Student: The starting design is a nanobody against the bacterial large ribosomal subunit protein uL13. How does it sit?

Target: MTKQKQKPRQTFKIDAKGRILGRLAVEIANILRGKNKVEYVPNLDVGDSVLIYNVKDIVFTGRKLLQKKYYRHSTYPGGLKIETLKDVFFKNPGKVLFKAVSGMIPDNKLKNHMLKRLIIFPGEYDGQ

Starting nanobody: EVQLVESGGGLVQAGGSLRLSCVASGITVSDYPMAWYRQPPGNERDWVATIYDDLTSYADSVKGRFTVSRDNAKNTLYLQMNSLEPEDTATYYCWDQKHDIWGQGTLVTVSS

Modelled complex:
């Protein structure tokens, strides 16, 4: 019955072209959490959806950001993979943005629901 | 456990068509943005197409030739590839945004 308490969620469509990663991620996280809304309460998920496109065209400022390390474990024994932000962004720009936004949302039972509403298109999109 | 399994790759002549499938388990394909990427031999992995709900996005190099779709009842993502060119030769991967999970890939070879 939690749906009966809500206004319809809106979808914010954001062109990421030329946007700086950190500031963009904060804006997205605030929309997903609903922090900009009068009805915001930490234990209720009142946030909106975000559709962000042209994510491959996000800009980075400074060399330290390009050198940021990402870690993952290989399925092979003894395998730890280390990749730079530059490498990860080249291969999968959406992953970089998703991780940045995810890191700005508090770990709680609502986090997965908020992140489900983050829709990322590396380029331009078409709709029905 | 989340798994993505691609299939449908093979050898096809230029101008031909193939349909790739990506069967998901441990997640529901309709709940998250899903994408196709490809890695040409000796090159970096490139984005091909993304789908969420009824919204789609395509790389410029495949617009008008490739169509991404999903079948929610089969929990499967599809990539219909028409008018194939030798430059489309690559290993094709499906990708789940939320879990950052890739399939094992399926090889597509387009001969002249």
């Amino acid at each position: 019955m939690t749906k009966q308490k809500q206004k319809p969620r809106q979808t914010f469509k954001i062109d990421a072209k030329g946007r700086i990663l950190g500031r963009l991620a904060v804006e997205i996280a605030n929309i997903l959490r609903g922090k900009n809304k009068v009805e915001y309460v930490p234990n209720l998920d009142v946030g909106d959806s975000v559709l962000i496109y042209n994510v491959k065209d996000i800009v980075f400022t400074g060399r330290k950001l390009l050198q940021k390390k990402y870690y993952r474990h290989s399925t092979y024994p003894g395998g730890l993979k280390i990749e730079t932000l530059k490498d990860v962004f080249f291969k999968n720009p959406g992953k970089v943005l998703f991780k940045a936004v995810s890191g700005m949302i508090p770990d709680n039972k609502l986090k997965n629901h908020m992140l489900k509403r983050l829709i990322i298109f590396p380029g331009e999109y078409d709709g029905q | 456990e989340v798994q993505l399994v691609e299939s449908g790759g093979g050898l096809v002549q230029a101008g031909g068509s193939l349909r790739l499938s990506c069967v998901a388990s441990g997640i529901t394909v309709s709940d998250y943005p899903m994408a196709w990427y490809r890695q040409p031999p000796g090159n970096e992995r490139d984005w091909v197409a993304t789908i969420y709900d009824d919204l789609t996005s395509y790389a410029d190099s495949v617009k008008g030739r490739f169509t991404v779709s999903r079948d929610n009842a089969k929990n499967t993502l599809y990539l219909q590839m028409n008018s194939l060119e030798p430059e489309d030769t690559a290993t094709y991967y499906c990708w789940d945004q939320k879990h950052d999970i890739w399939g094992q890939g399926t090889l597509v070879t387009v001969s002249s």

Tutor: All structures and binding effects here are model predictions, and experiments might show otherwise. Numbering runs sequentially along each chain, without an antibody scheme.

The binder's CDR2 gathers Thr50, Tyr52, Leu55 and Ser57 around Phe121, on a target strand. In CDR3, Gln97 hydrogen-bonds to that strand's backbone, while Lys98 bonds to the target's Asn112 and Asp100 forms a salt bridge with its Lys95, both in helices. Framework residues Tyr37 and Trp47 meet target loops.

Student: What do the binder mutations P33T and S57N do?

Tutor: They are expected to enhance affinity greatly, and this becomes the working design. Ser57 bonds to the backbone of target Glu124, whereas the longer Asn57 reaches that of Gly123 too. Thr33 only grazes target Ile119, where proline rests. The extra bond may help, but the mutations arrive together.

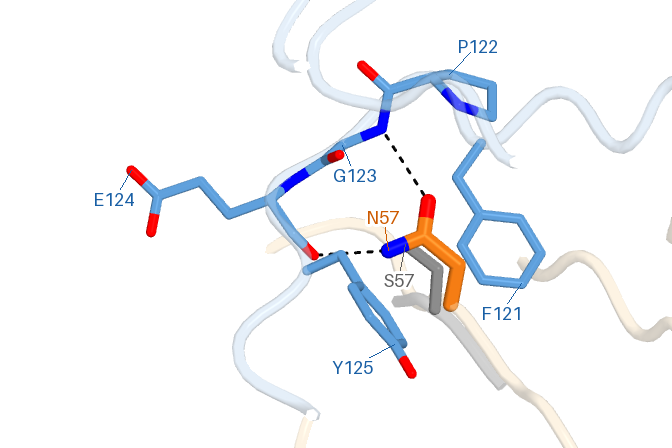
S57N, old side chain gray and new orange, beside target residues Phe121 to Tyr125 in blue. These views use one predicted model apiece and draw its polar contacts as dashes; a bond that most other predictions lack is treated as absent in the text.

Student: What about L55I?

Tutor: This is expected to reduce affinity, so Leu55 stays. Isoleucine still touches target Phe121 and adds Leu51, so the contacts don't explain the loss.

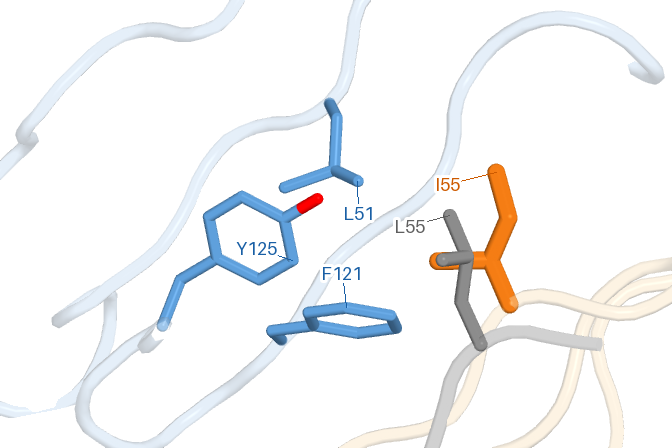
L55I beside target Leu51, Phe121 and Tyr125.

Student: And N57S with K98P?

Tutor: Reduced affinity is expected, and neither is kept. Ser57 gives up the bond to target Gly123. Pro98 still meets the target's own Phe98 but leaves its Asn112 and Leu115. Either loss could matter.

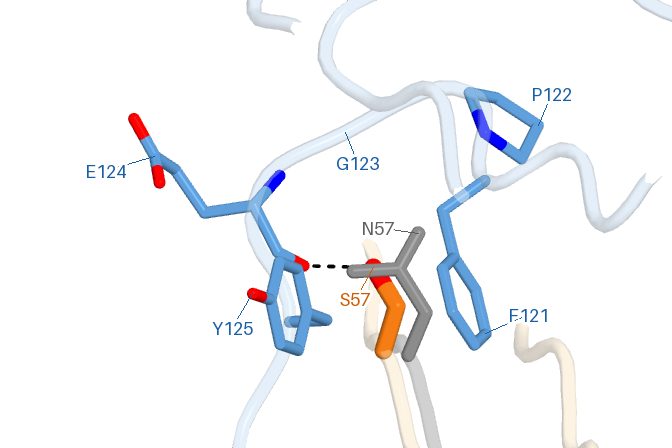
N57S beside target Phe121, Gly123 and Glu124.

Student: How does N57H fare?

Tutor: It is expected to reduce affinity sharply and is dropped. The binder can no longer be placed reliably. Perhaps a ring cannot fit where asparagine's amide meets the target backbone.

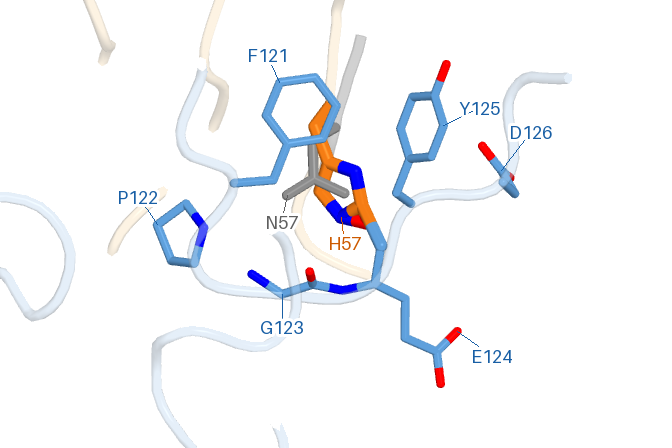
N57H near target residues Phe121 to Asp126.

Student: What follows from Y32M and L55F?

Tutor: A large reduction in affinity is expected, so the working design stands. Its Tyr32 lies against target Lys116 and its Leu55 against target Phe121. The mutant has no dependable placement to show which change matters.

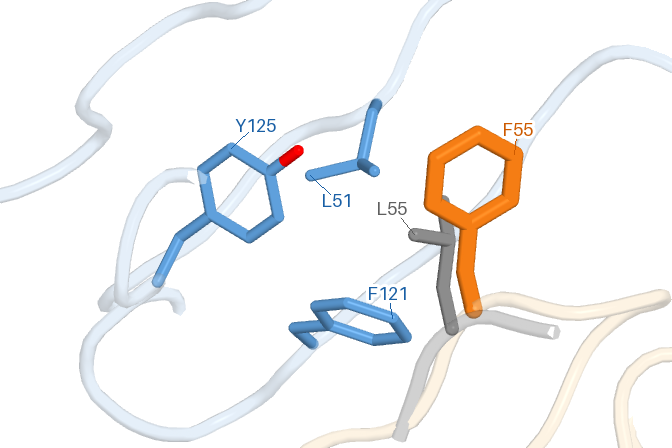
L55F near target Leu51, Phe121 and Tyr125.

Student: What about K98F?

Tutor: This step is expected to enhance affinity and is carried forward. Lysine's hydrogen bond to target Asn112 goes, as does a salt bridge from binder Asp31 to target Lys116. The new ring rests against the target's Asn112, Leu115 and Lys116, suggesting that nonpolar packing is worth more here than those polar links.

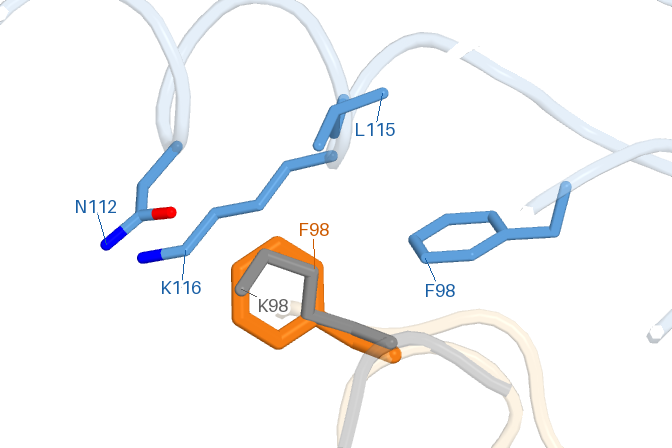
K98F among target Phe98, Asn112, Leu115 and Lys116.

Student: And Y52I with T56M?

Tutor: They are expected to reduce affinity greatly and are discarded. Ile52 meets target Ile119 as tyrosine does, and binder position 56 remains at the fringe, so the contacts offer little explanation.

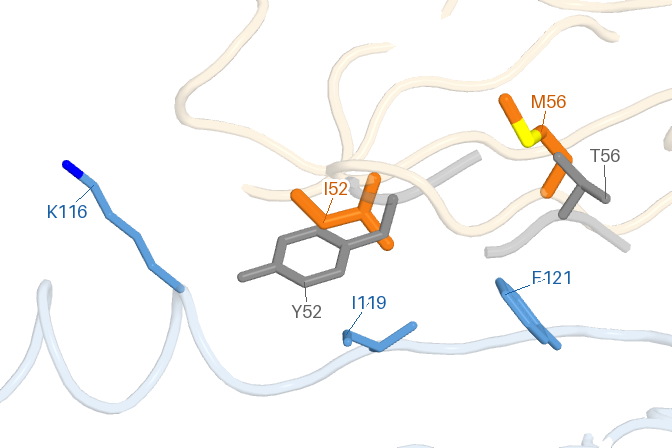
Y52I and T56M near target Lys116, Ile119 and Phe121.

Student: What do Y52K and N57Y do?

Tutor: Expected affinity falls steeply, and neither stays. Lys52 keeps contact with target Ile119. Tyr57 lies against the target's Leu51, Phe121 and Tyr125 without asparagine's backbone bonds, and binder Leu55 loses its hold on Phe121. Bulk may be a poor substitute for those bonds.

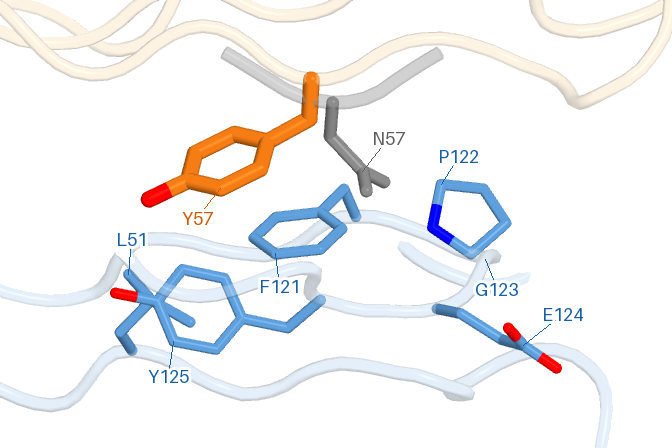
N57Y beside target Leu51, Phe121 and Tyr125.

Student: How about Y32P and D100E?

Tutor: The pair is expected to reduce affinity strongly and is set aside. Pro32 still touches target Lys116. Glu100, one carbon longer than aspartate, moves its salt bridge from target Lys95 to Lys99. Reach may matter as well as charge, though proline could also strain CDR1.

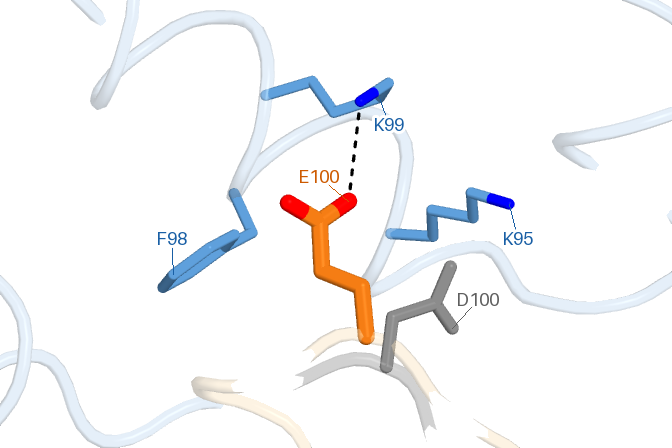
D100E beside target Lys95, Phe98 and Lys99.

Student: And F98G with D100K?

Tutor: Much lower affinity is expected, so both are dropped. The binder sits differently, with Gly98 brushing target Phe90 and Lys100 meeting target Lys56. Removing the ring and facing target Lys95 with a like charge plausibly unseats CDR3.

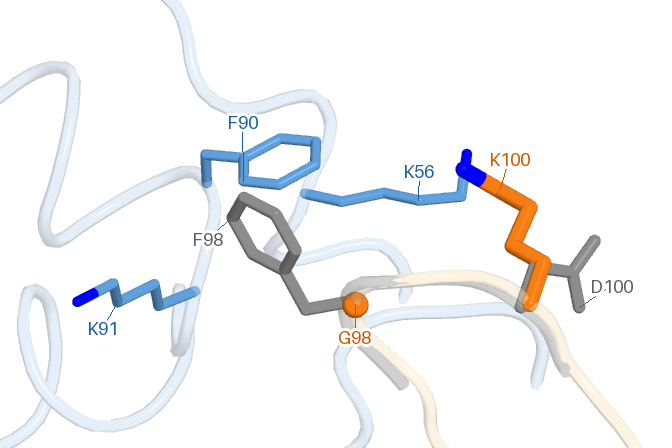
F98G and D100K, with the old binder overlaid on the new pose, near target Lys56, Phe90 and Lys91.

Student: What comes of N57T and D100Q?

Tutor: They are expected to reduce affinity greatly, leaving the working design unchanged. Thr57 bonds to target Glu124 but not Gly123, and neutral Gln100 cannot form the salt bridge to target Lys95. New contacts elsewhere, including a salt bridge from binder Lys63 to target Glu124, apparently don't compensate.

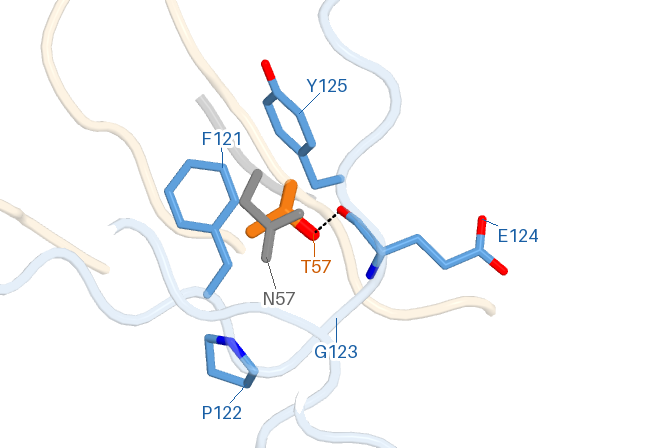
N57T beside target Phe121, Gly123 and Glu124.

Student: What about T33I and N57S?

Tutor: This step is expected to reduce affinity and isn't kept. Ile33 meets target Ile119 more fully, and binder Thr56 regains a backbone bond to target Asp126, but Ser57 loses target Gly123. That bond may outweigh the gains, unless isoleucine carries its own cost.

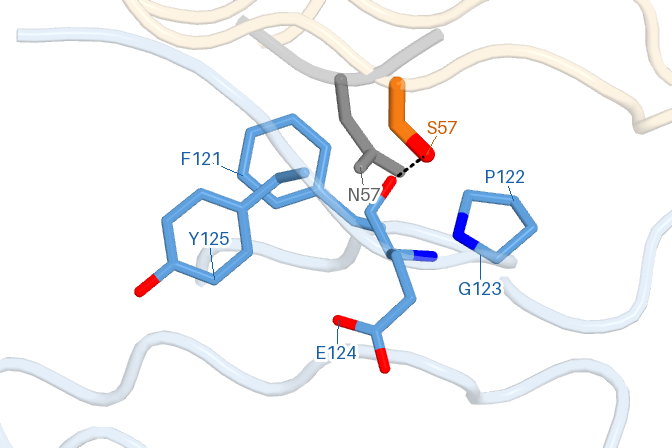
N57S near target residues Phe121 to Tyr125.

Student: And N57S with Y52I?

Tutor: A steep reduction in affinity is expected, and neither is retained. Ser57 again loses the bond to target Gly123, while Ile52 touches target Phe121 as well as Ile119. Both steps containing Ile52 fare badly, which casts suspicion on it without isolating it.

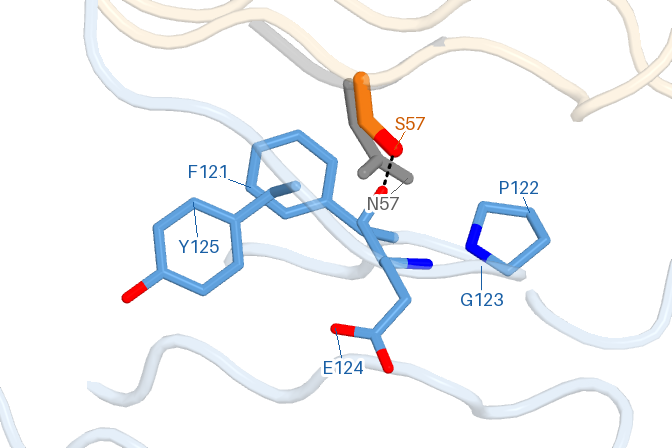
N57S alongside target Gly123, Glu124 and Tyr125.

Student: What do M34I and Y52G do?

Tutor: They are expected to enhance affinity, and both join the working design. Binder position 34 has no lasting target contact before or after. Gly52 only skims target Ile119, and binder Asp53 now settles against it. Glycine may let CDR2 adjust, or Ile34 may help from within the fold.

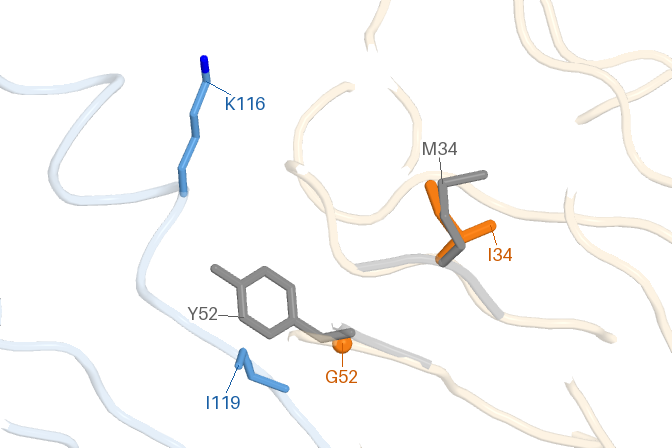
Y52G and M34I with target Lys116 and Ile119.

Student: How does F98W fare?

Tutor: It is expected to reduce affinity sharply, so phenylalanine stays. Tryptophan keeps the target's Phe98, Asn112 and Leu115 but loses Lys116. The larger ring probably fits this patch less well.

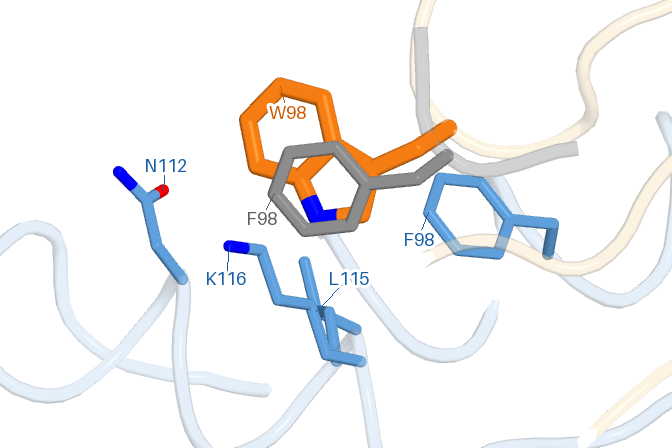
F98W among target Phe98, Asn112, Leu115 and Lys116.

Student: What about D53S with N57Y?

Tutor: Expected affinity drops greatly, and both are discarded. The mutations replace the binder's Asp53, which rests on target Ile119, and its backbone-binding Asn57. No trustworthy placement emerges, so the new contacts are unknown.

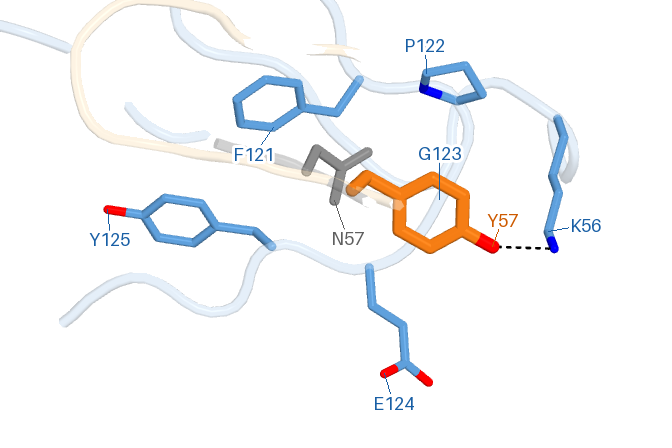
N57Y near target Lys56 and Phe121 to Tyr125.

Student: And T33Y with T50Q?

Tutor: They are expected to reduce affinity strongly and aren't adopted. Tyr33 presses on target Ile119, and Gln50 bonds to the backbone of target Ile120. However, binder Asp53 loses Ile119, binder Tyr32 loses a bond to target Lys116, and binder Asp60 nears the like-charged target Glu124. The larger side chains may displace their neighbours.

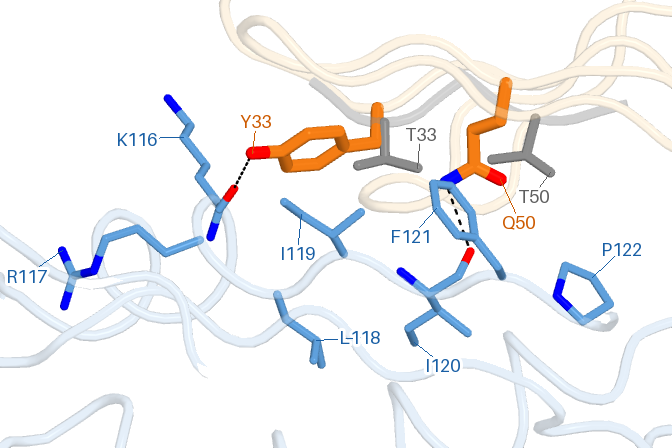
T50Q and T33Y along target residues Lys116 to Pro122.

Student: What happens with T33S and N57V?

Tutor: A large reduction in affinity is expected, and neither is kept. The binder shifts, with Ser33 bonding to the backbone of target Lys116 and Val57 touching target Leu51. Valine's side chain cannot make asparagine's hydrogen bonds, which may contribute.

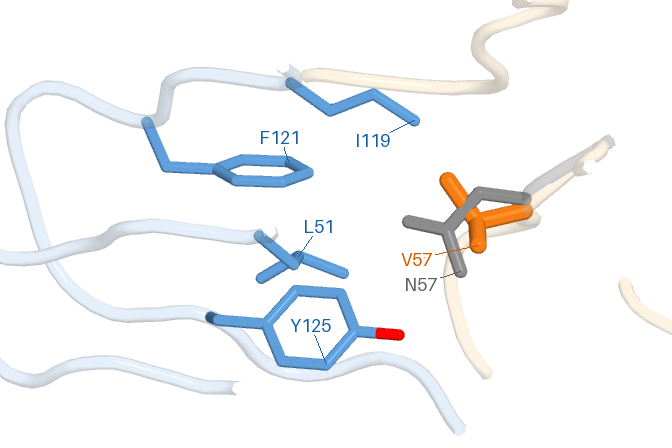
N57V, with the old binder overlaid on the new pose, near target Leu51, Ile119, Phe121 and Tyr125.

Student: Which design comes out best?

Tutor: The one carrying P33T, M34I, Y52G, S57N and K98F. Together these are expected to enhance affinity greatly over the start, and the interface is predicted with confidence.

Final nanobody: EVQLVESGGGLVQAGGSLRLSCVASGITVSDYTIAWYRQPPGNERDWVATIGDDLTNYADSVKGRFTVSRDNAKNTLYLQMNSLEPEDTATYYCWDQFHDIWGQGTLVTVSS

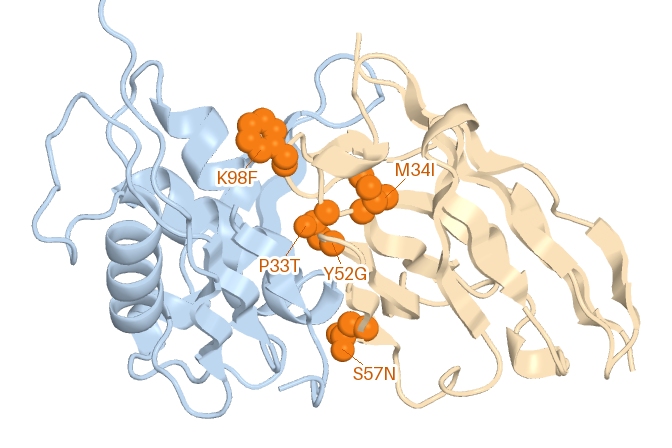
The final complex, target pale blue and binder pale orange, with side chains that differ from the start as orange spheres.

Student: So what does this target want from a binder?

Tutor: The predictions favor asparagine at binder position 57, bonding to the backbone of target Gly123 and Glu124. At 98 they favor phenylalanine over lysine or tryptophan, against the patch around target Leu115. Asp100 facing target Lys95 also looks worth keeping, though it never changes alone.

Along the target strand, they favor binder Thr50 and Leu55 on Phe121 and, less certainly, small residues at 33 and 52 near Ile119. The binder's Tyr37, Trp47, Trp95 and Gln97 also carry the interface but go untested. The predictions argue against rings or branched replacements such as valine and threonine at 57, against crowding the strand, and against buying extra contacts at the cost of the Gly123 bond or the Lys95 salt bridge.